Engineer: The target is Ribonuclease VapC: MTLLYLDASAIAKLLRTEAETAALERWIGQHGGMRRVVTCDLAQTEVRRLLHRLGADEVERSAADALLNAIARVRLTPELMLEAGELAPGTALRSLDAIHAAAALKLGHGVSWFVTYDKRQGEVAADAGLPVASPR

The starting minibinder is: MRKMTKKDEKFLERMKKFFARFSRLFAGGDDEEVKQEFEDPGIPREDVSTGAKEALENMKNNIKEYKKQFE

A model of the two together, with the target as the first chain:
């Protein structure tokens, strides 16, 4: 089973046309298409806050809601949040990076790629044993 | 009803662009394999195909409703 876990940075590339957007869309198509895409509930919050920070209008916000409602999301249960809190103890790991990594790990062997454009998130995911992609 | 400005034209064009992009991103493929994989009880999301259809229909309706202001 091929699941593509996208964090908020990767989802943002699908919403705004950036240098990497065409490469990301092509790469997703090569790996089973949007039906393989998964994220977690945190991405909903992160994307909405990012769009506010960027001055996004109602079109962009509506598109973000549509995209996030159209893809599978891992729920942020108390159990998941506890698991995220235990990830890589003794490191300066950021809480949001830990949550995304824990969510992807919850999917187990189903996750073929962790897709991110955030360098620190990518390092966290790689250290957790997840295969990392940043299509360019 | 009100007159369509250049800002309204740009806004409508962008709505149409997002609809076209998402239609292509979610278009095609045999959804049967994906549905079967997502029906695993350990994955909390409903049928991804259903979610995508609802999202696209909502975008289509938003375009339609926005255009009604200018009739």
């Amino acid at each position: 089973m091929t699941l593509l876990y996208l964090d908020a940075s990767a989802i943002a590339k699908l919403l705004r046309t950036e240098a990497e957007t065409a490469a990301l869309e092509r790469w997703i198509g090569q790996h089973g298409g949007m039906r393989r895409v998964v994220t977690c509930d945190l991405a909903q919050t992160e994307v909405r806050r990012l769009l506010h920070r960027l001055g996004a209008d109602e079109v962009e916000r509506s598109a973000a809601d549509a995209l996030l409602n159209a893809i599978a999301r891992v729920r942020l249960t108390p159990e998941l949040m506890l698991e995220a809190g235990e990830l890589a103890p003794g490191t300066a790991l950021r809480s949001l990076d830990a949550i995304h990594a824990a969510a992807a790990l919850k999917l187990g062997h189903g996750v073929s790629w962790f897709v991110t454009y955030d360098k620190r998130q990518g390092e966290v995911a790689a250290d957790a044993g997840l295969p990392v992609a940043s299509p360019r | 009803m009100r007159k369509m400005t250049k800002k309204d034209e740009k806004f409508l064009e962008r709505m149409k662009k997002f609809f076209a992009r998402f239609s292509r991103l979610f278009a095609g493929g045999d959804d049967e394999e994906v549905k079967q994989e997502f029906e695993d009880p350990g994955i909390p999301r409903e049928d991804v195909s259903t979610g995508a259809k609802e999202a696209l229909e909502n975008m289509k309706n938003n375009i339609k409703e926005y255009k009604k202001q200018f009739e």

Analyst: Nothing here is measured in a lab; the structures and the effect of each swap are computed.

Engineer: Binder R21, in the first helix, hydrogen-bonds to the target's L14 backbone and forms a salt bridge with its E25. Is R21→K an improvement or a regression?

Analyst: A large predicted improvement, and it is kept. Lysine preserves both interactions, while binder F38 and T50 gain contacts with target V38 and A72. The smaller charged group may let the binder settle better, though the local contacts don't explain so large a gain.

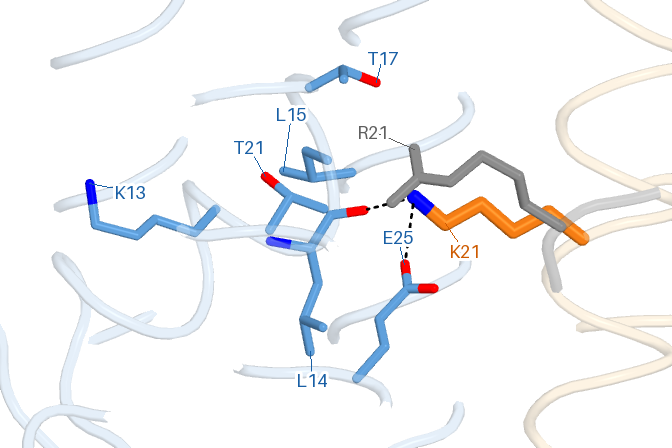
R21→K near target L14 and E25, with the old side chain gray, the new one orange and target residues blue. Each close-up shows one of several predicted models, with close polar atoms joined by dashes; some don't hold up in repeat predictions, and the text doesn't count them.

Engineer: Binder F11 touches target V59, and binder L25 touches target M34. What does F11→K + L25→Y do to engagement?

Analyst: Engagement is predicted to strengthen, so both carry forward. K11 still meets V59. Y25 retains M34, reaches target L14 and E25, and hydrogen-bonds to both. Tyrosine's ring and hydroxyl plausibly suit this partly polar patch, but neither swap is tested alone.

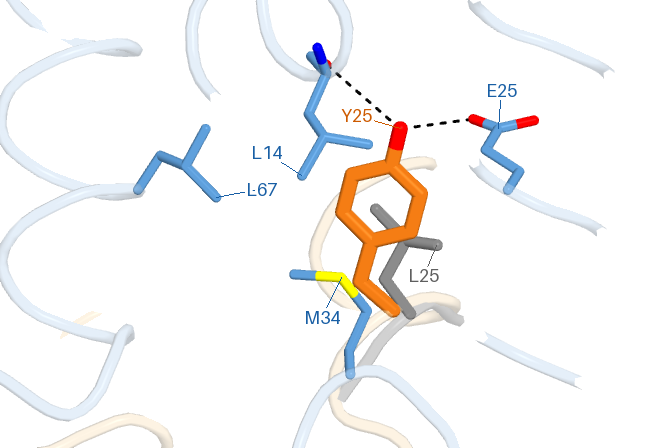
L25→Y among target L14, E25, M34 and L67.

Engineer: Binder F18 lies against target L15, V59, E60 and A63, and loop residue D31 pairs with target R35. Does F18→Y + D31→E strengthen binding?

Analyst: No, predicted binding matches the best design so far, which stays. Y18 keeps those neighbours except L15, and E31 has no lasting target contact. The salt bridge may be dispensable, or the swaps may offset each other.

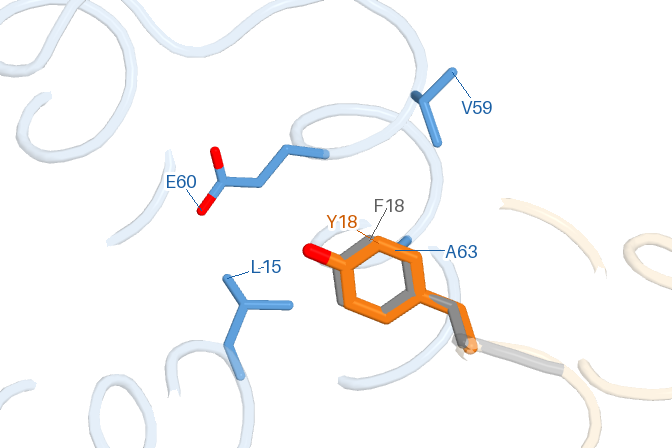
F18→Y beside target L15, V59, E60 and A63.

Engineer: What would you expect from F18→Y + P41→K? Binder F18 has those same contacts, and P41, in the second helix, touches target L107.

Analyst: Expect stronger binding; both swaps are adopted. Y18 again gives up L15, K41 reaches target L3 and G110, and binder A55 regains target A66. Replacing proline may relax the helix end while adding reach, although tyrosine's share remains unknown.

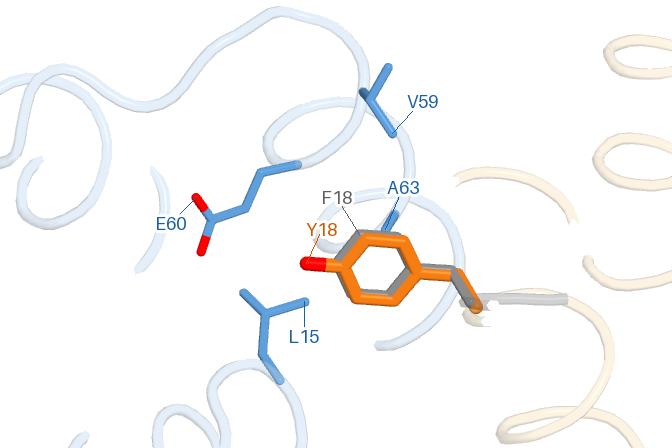
F18→Y with target L15, V59, E60 and A63 around it.

Engineer: In the binder's loops, G29 grazes target R35, and S49 shares a backbone hydrogen bond with target R73. Is G29→Y + S49→E an improvement or a regression?

Analyst: Neither; it is predicted to perform on par and is set aside. Y29 contacts target M34, R35 and A70, bonding to the A70 backbone. However, E49 disengages and binder F26 loses target M34 and I71, so gains and losses may cancel.

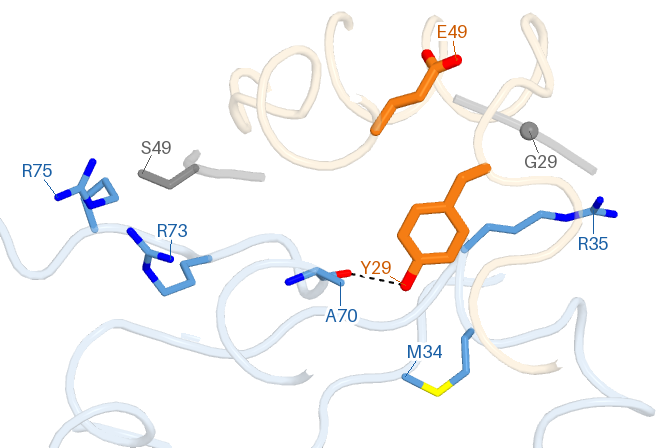
G29→Y + S49→E with target M34, R35, A70, R73 and R75.

Engineer: Binder E37 forms a salt bridge with target R36, and binder S49 has its backbone bond to R73. Predict the consequence of E37→F + S49→H.

Analyst: Stronger engagement is predicted, and both are kept. F37 nestles against target M1, L3, L107 and G110, a largely nonpolar patch that should welcome a ring. H49 preserves the backbone bond, rests against target N69 and R73, and hydrogen-bonds to the N69 backbone. Either swap could supply the gain.

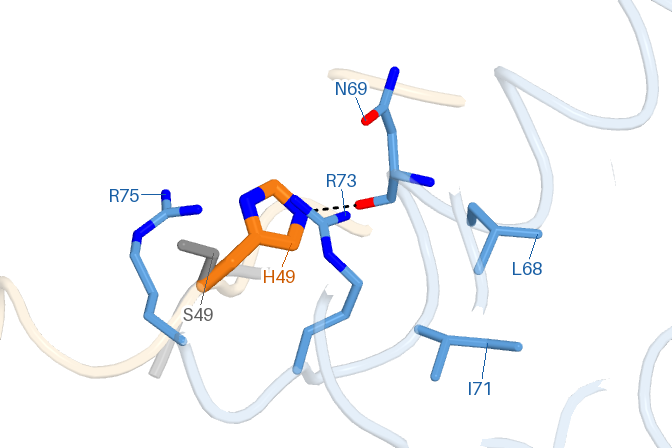
S49→H near target N69, R73 and R75.

Engineer: Binder K41 now touches target L107, while binder H49 holds N69 and R73. Does K41→S + H49→R bind more strongly than the best design so far?

Analyst: No, modelled binding weakens, and the mutant is dropped. S41 hardly reaches the target. R49 keeps the backbone bond but loses N69 and brings positive charge close to target R73 and R75. Repulsion and lost packing may both contribute.

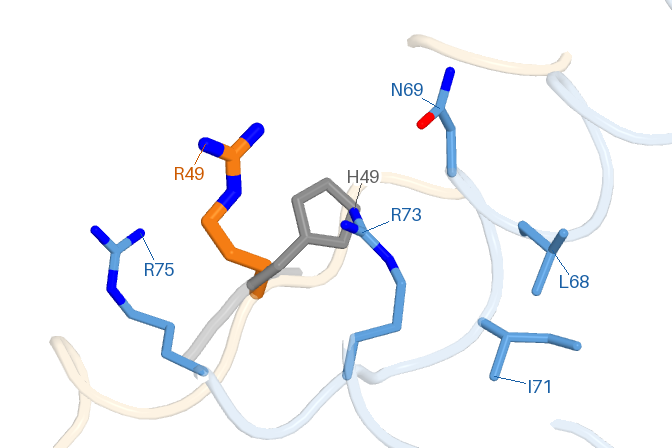
H49→R beside target N69, R73 and R75.

Engineer: Binder F22, in the first helix, sits against target A63 and L67. What should I expect from F22→M?

Analyst: Expect weaker binding, so F22 stays. Methionine keeps L67 but trades A63 for target A66, and binder residues 29 to 31 lose contacts with target R35. A rigid ring probably fills this nonpolar surface better than a flexible chain.

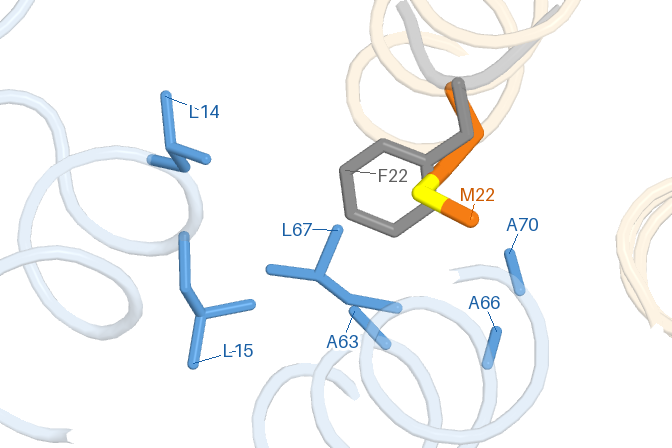
F22→M facing target A63, A66 and L67.

Engineer: Binder A27, in a loop, brushes target R35, and M59, in the third helix, touches target A66. Improvement or regression for A27→D + M59→L?

Analyst: A predicted regression, so neither is kept. L59 still meets A66, but D27 finds no stable partner, and the neighbouring loop loses contacts with R35. Aspartate may unsettle that loop, though leucine could share the blame.

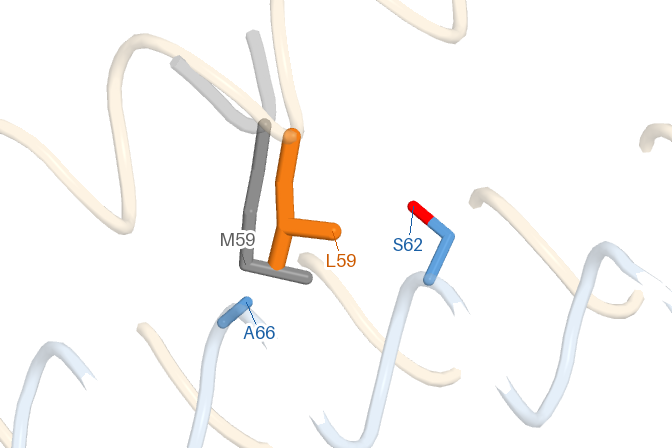
M59→L near target S62 and A66.

Engineer: How would K41→I + H49→S affect engagement, given that binder K41 meets target L107 and binder H49 meets target N69 and R73?

Analyst: The prediction is weaker engagement, and the pair is discarded. I41 retains L107, whereas S49 only skims target R35, and binder E46 loses its backbone-mediated bond to target R75. This suggests the loop shifts without histidine, although the swaps aren't separated.

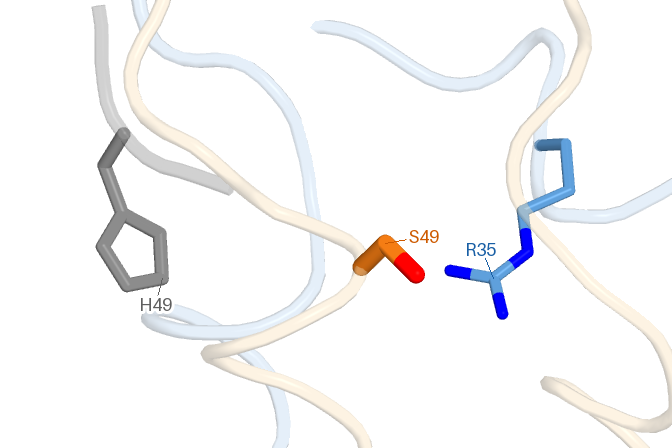
H49→S near target R35, with the old binder laid onto the new pose.

Engineer: Does E46→L + H49→L strengthen binding? Binder E46 has that bond to target R75, alongside H49's contacts with target N69 and R73.

Analyst: No, predicted binding falls sharply, and neither is retained. L46 only brushes R73, L49 has no steady partner, and binder D47 loses target R75 and T77. Leucines seem poorly suited to a loop that attaches through hydrogen bonds beside arginines.

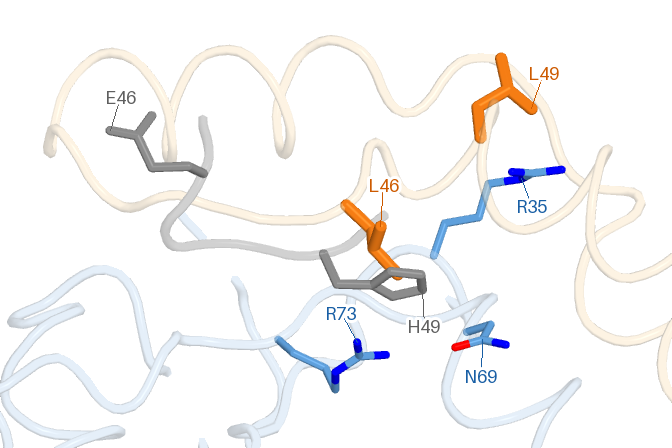
E46→L + H49→L near target R35, N69 and R73, with the old binder laid onto the new pose.

Engineer: Binder Y25 contacts target L14 and M34 and hydrogen-bonds to target E25; binder H49 still holds N69 and R73. What would you expect from Y25→M + H49→Y?

Analyst: Expect much weaker binding, so the design is unchanged. M25 keeps L14 and M34 but has no hydroxyl for E25. Y49 makes only glancing contact with target R35, and its loop loses the bonds to target R75. Losses at both sites probably add up.

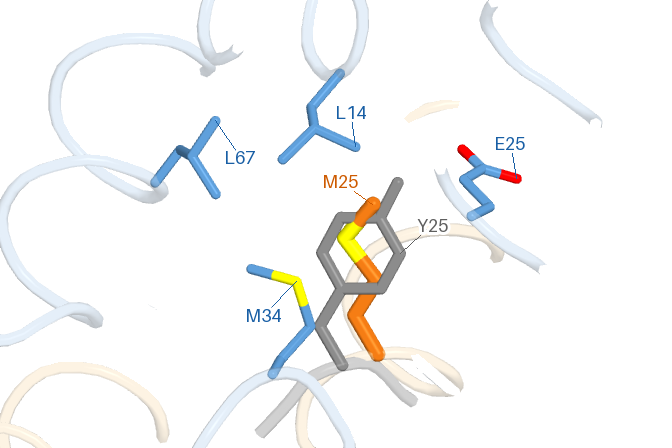
Y25→M among target L14, E25, M34 and L67.

Engineer: Binder M15 touches target V59. Is M15→Y + H49→D, which also replaces the partner of target N69 and R73, an improvement or a regression?

Analyst: A computed regression, and it is left behind. Y15 simply keeps V59. D49 forms a salt bridge with target R35 in place of histidine's contacts, and binder F38 loses target A72. The new charge pair apparently fails to compensate.

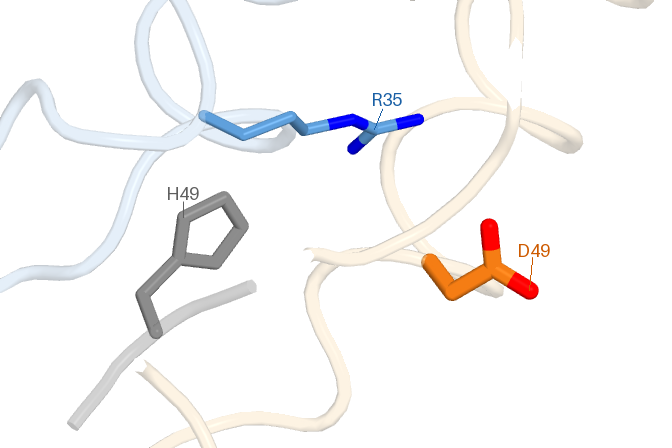
H49→D near target R35, with the old binder laid onto the new pose.

Engineer: Binder V34, in the second helix, meets target M1, L3 and R36, and binder H49 has its usual partners. Predict the effect of V34→F + H49→E.

Analyst: Far weaker engagement is predicted; neither carries forward. F34 adds target A72, but E49 scarcely reaches target R35, and binder D30 and D31 lose contacts with target R35 and R36. Crowding by the ring, loss of histidine or both could be responsible.

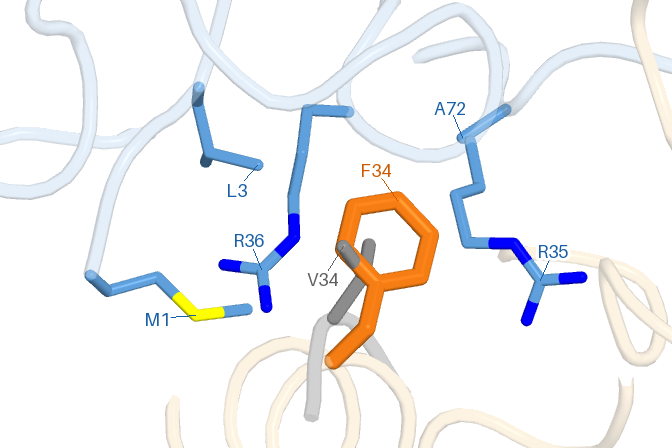
V34→F among target M1, L3, R36 and A72.

Engineer: Binder A55, in the third helix, rests against target N69 and A70. Does A55→L bring stronger binding?

Analyst: No, modelled binding weakens greatly, so alanine stays. Leucine touches target A66 and A70, while binder residues 29 to 31 lose contacts with target R35. The extra bulk probably wedges apart closely fitting surfaces.

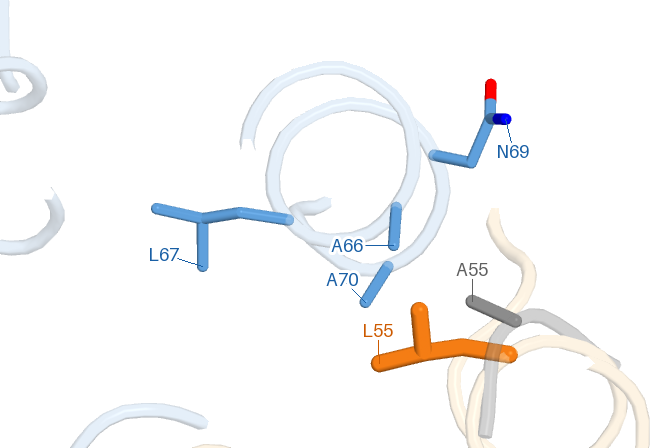
A55→L facing target A66, N69 and A70.

Engineer: Binder F26 covers target M34, L67, A70 and I71, and loop residue G51 lightly contacts target N69 and A70. What do you expect from F26→M + G51→L?

Analyst: Expect far weaker binding; both are rejected. M26 keeps only A70, and L51 leans on N69. Losing the ring likely strips away central packing, while replacing glycine may strain the loop.

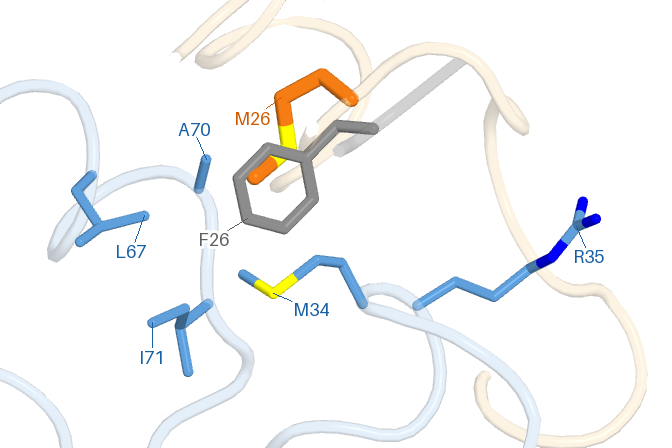
F26→M among target M34, L67, A70 and I71.

Engineer: Which design comes out best overall?

Analyst: The mutant carrying F11→K + F18→Y + R21→K + L25→Y + E37→F + P41→K + S49→H. Its interface is confidently modelled, and its predicted binding is far better than the starting design's.

Its sequence is: MRKMTKKDEKKLERMKKYFAKFSRYFAGGDDEEVKQFFEDKGIPREDVHTGAKEALENMKNNIKEYKKQFE

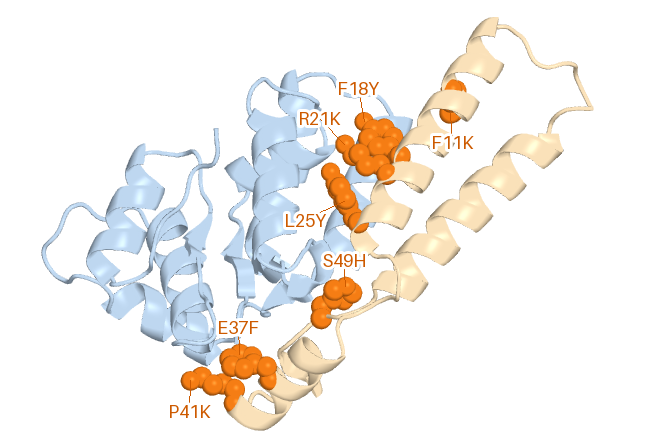
The final complex, with the target pale blue, the binder pale orange and side chains that differ from the start as orange spheres.

Engineer: What does this target want from a binder?

Analyst: The predictions favor an aromatic face on the binder's first helix: Y18, F22 and F26 along the target surface from V59 to I71, with Y25 offering a hydroxyl to target E25. Lysine is preferred to arginine at binder position 21. On the second helix, F37, F38 and K41 cover the patch around target L3 and L107.

They also favor binder loops that make backbone hydrogen bonds with target R35, R73 and R75, with histidine at position 49. Every mutant replacing that histidine is predicted to bind worse, though each carries another swap. Avoid bulk at binder position 55 and methionine at 22. On the less direct evidence of paired swaps, also avoid losing the rings at 25 and 26 or placing arginine at 49, beside the target's own arginines.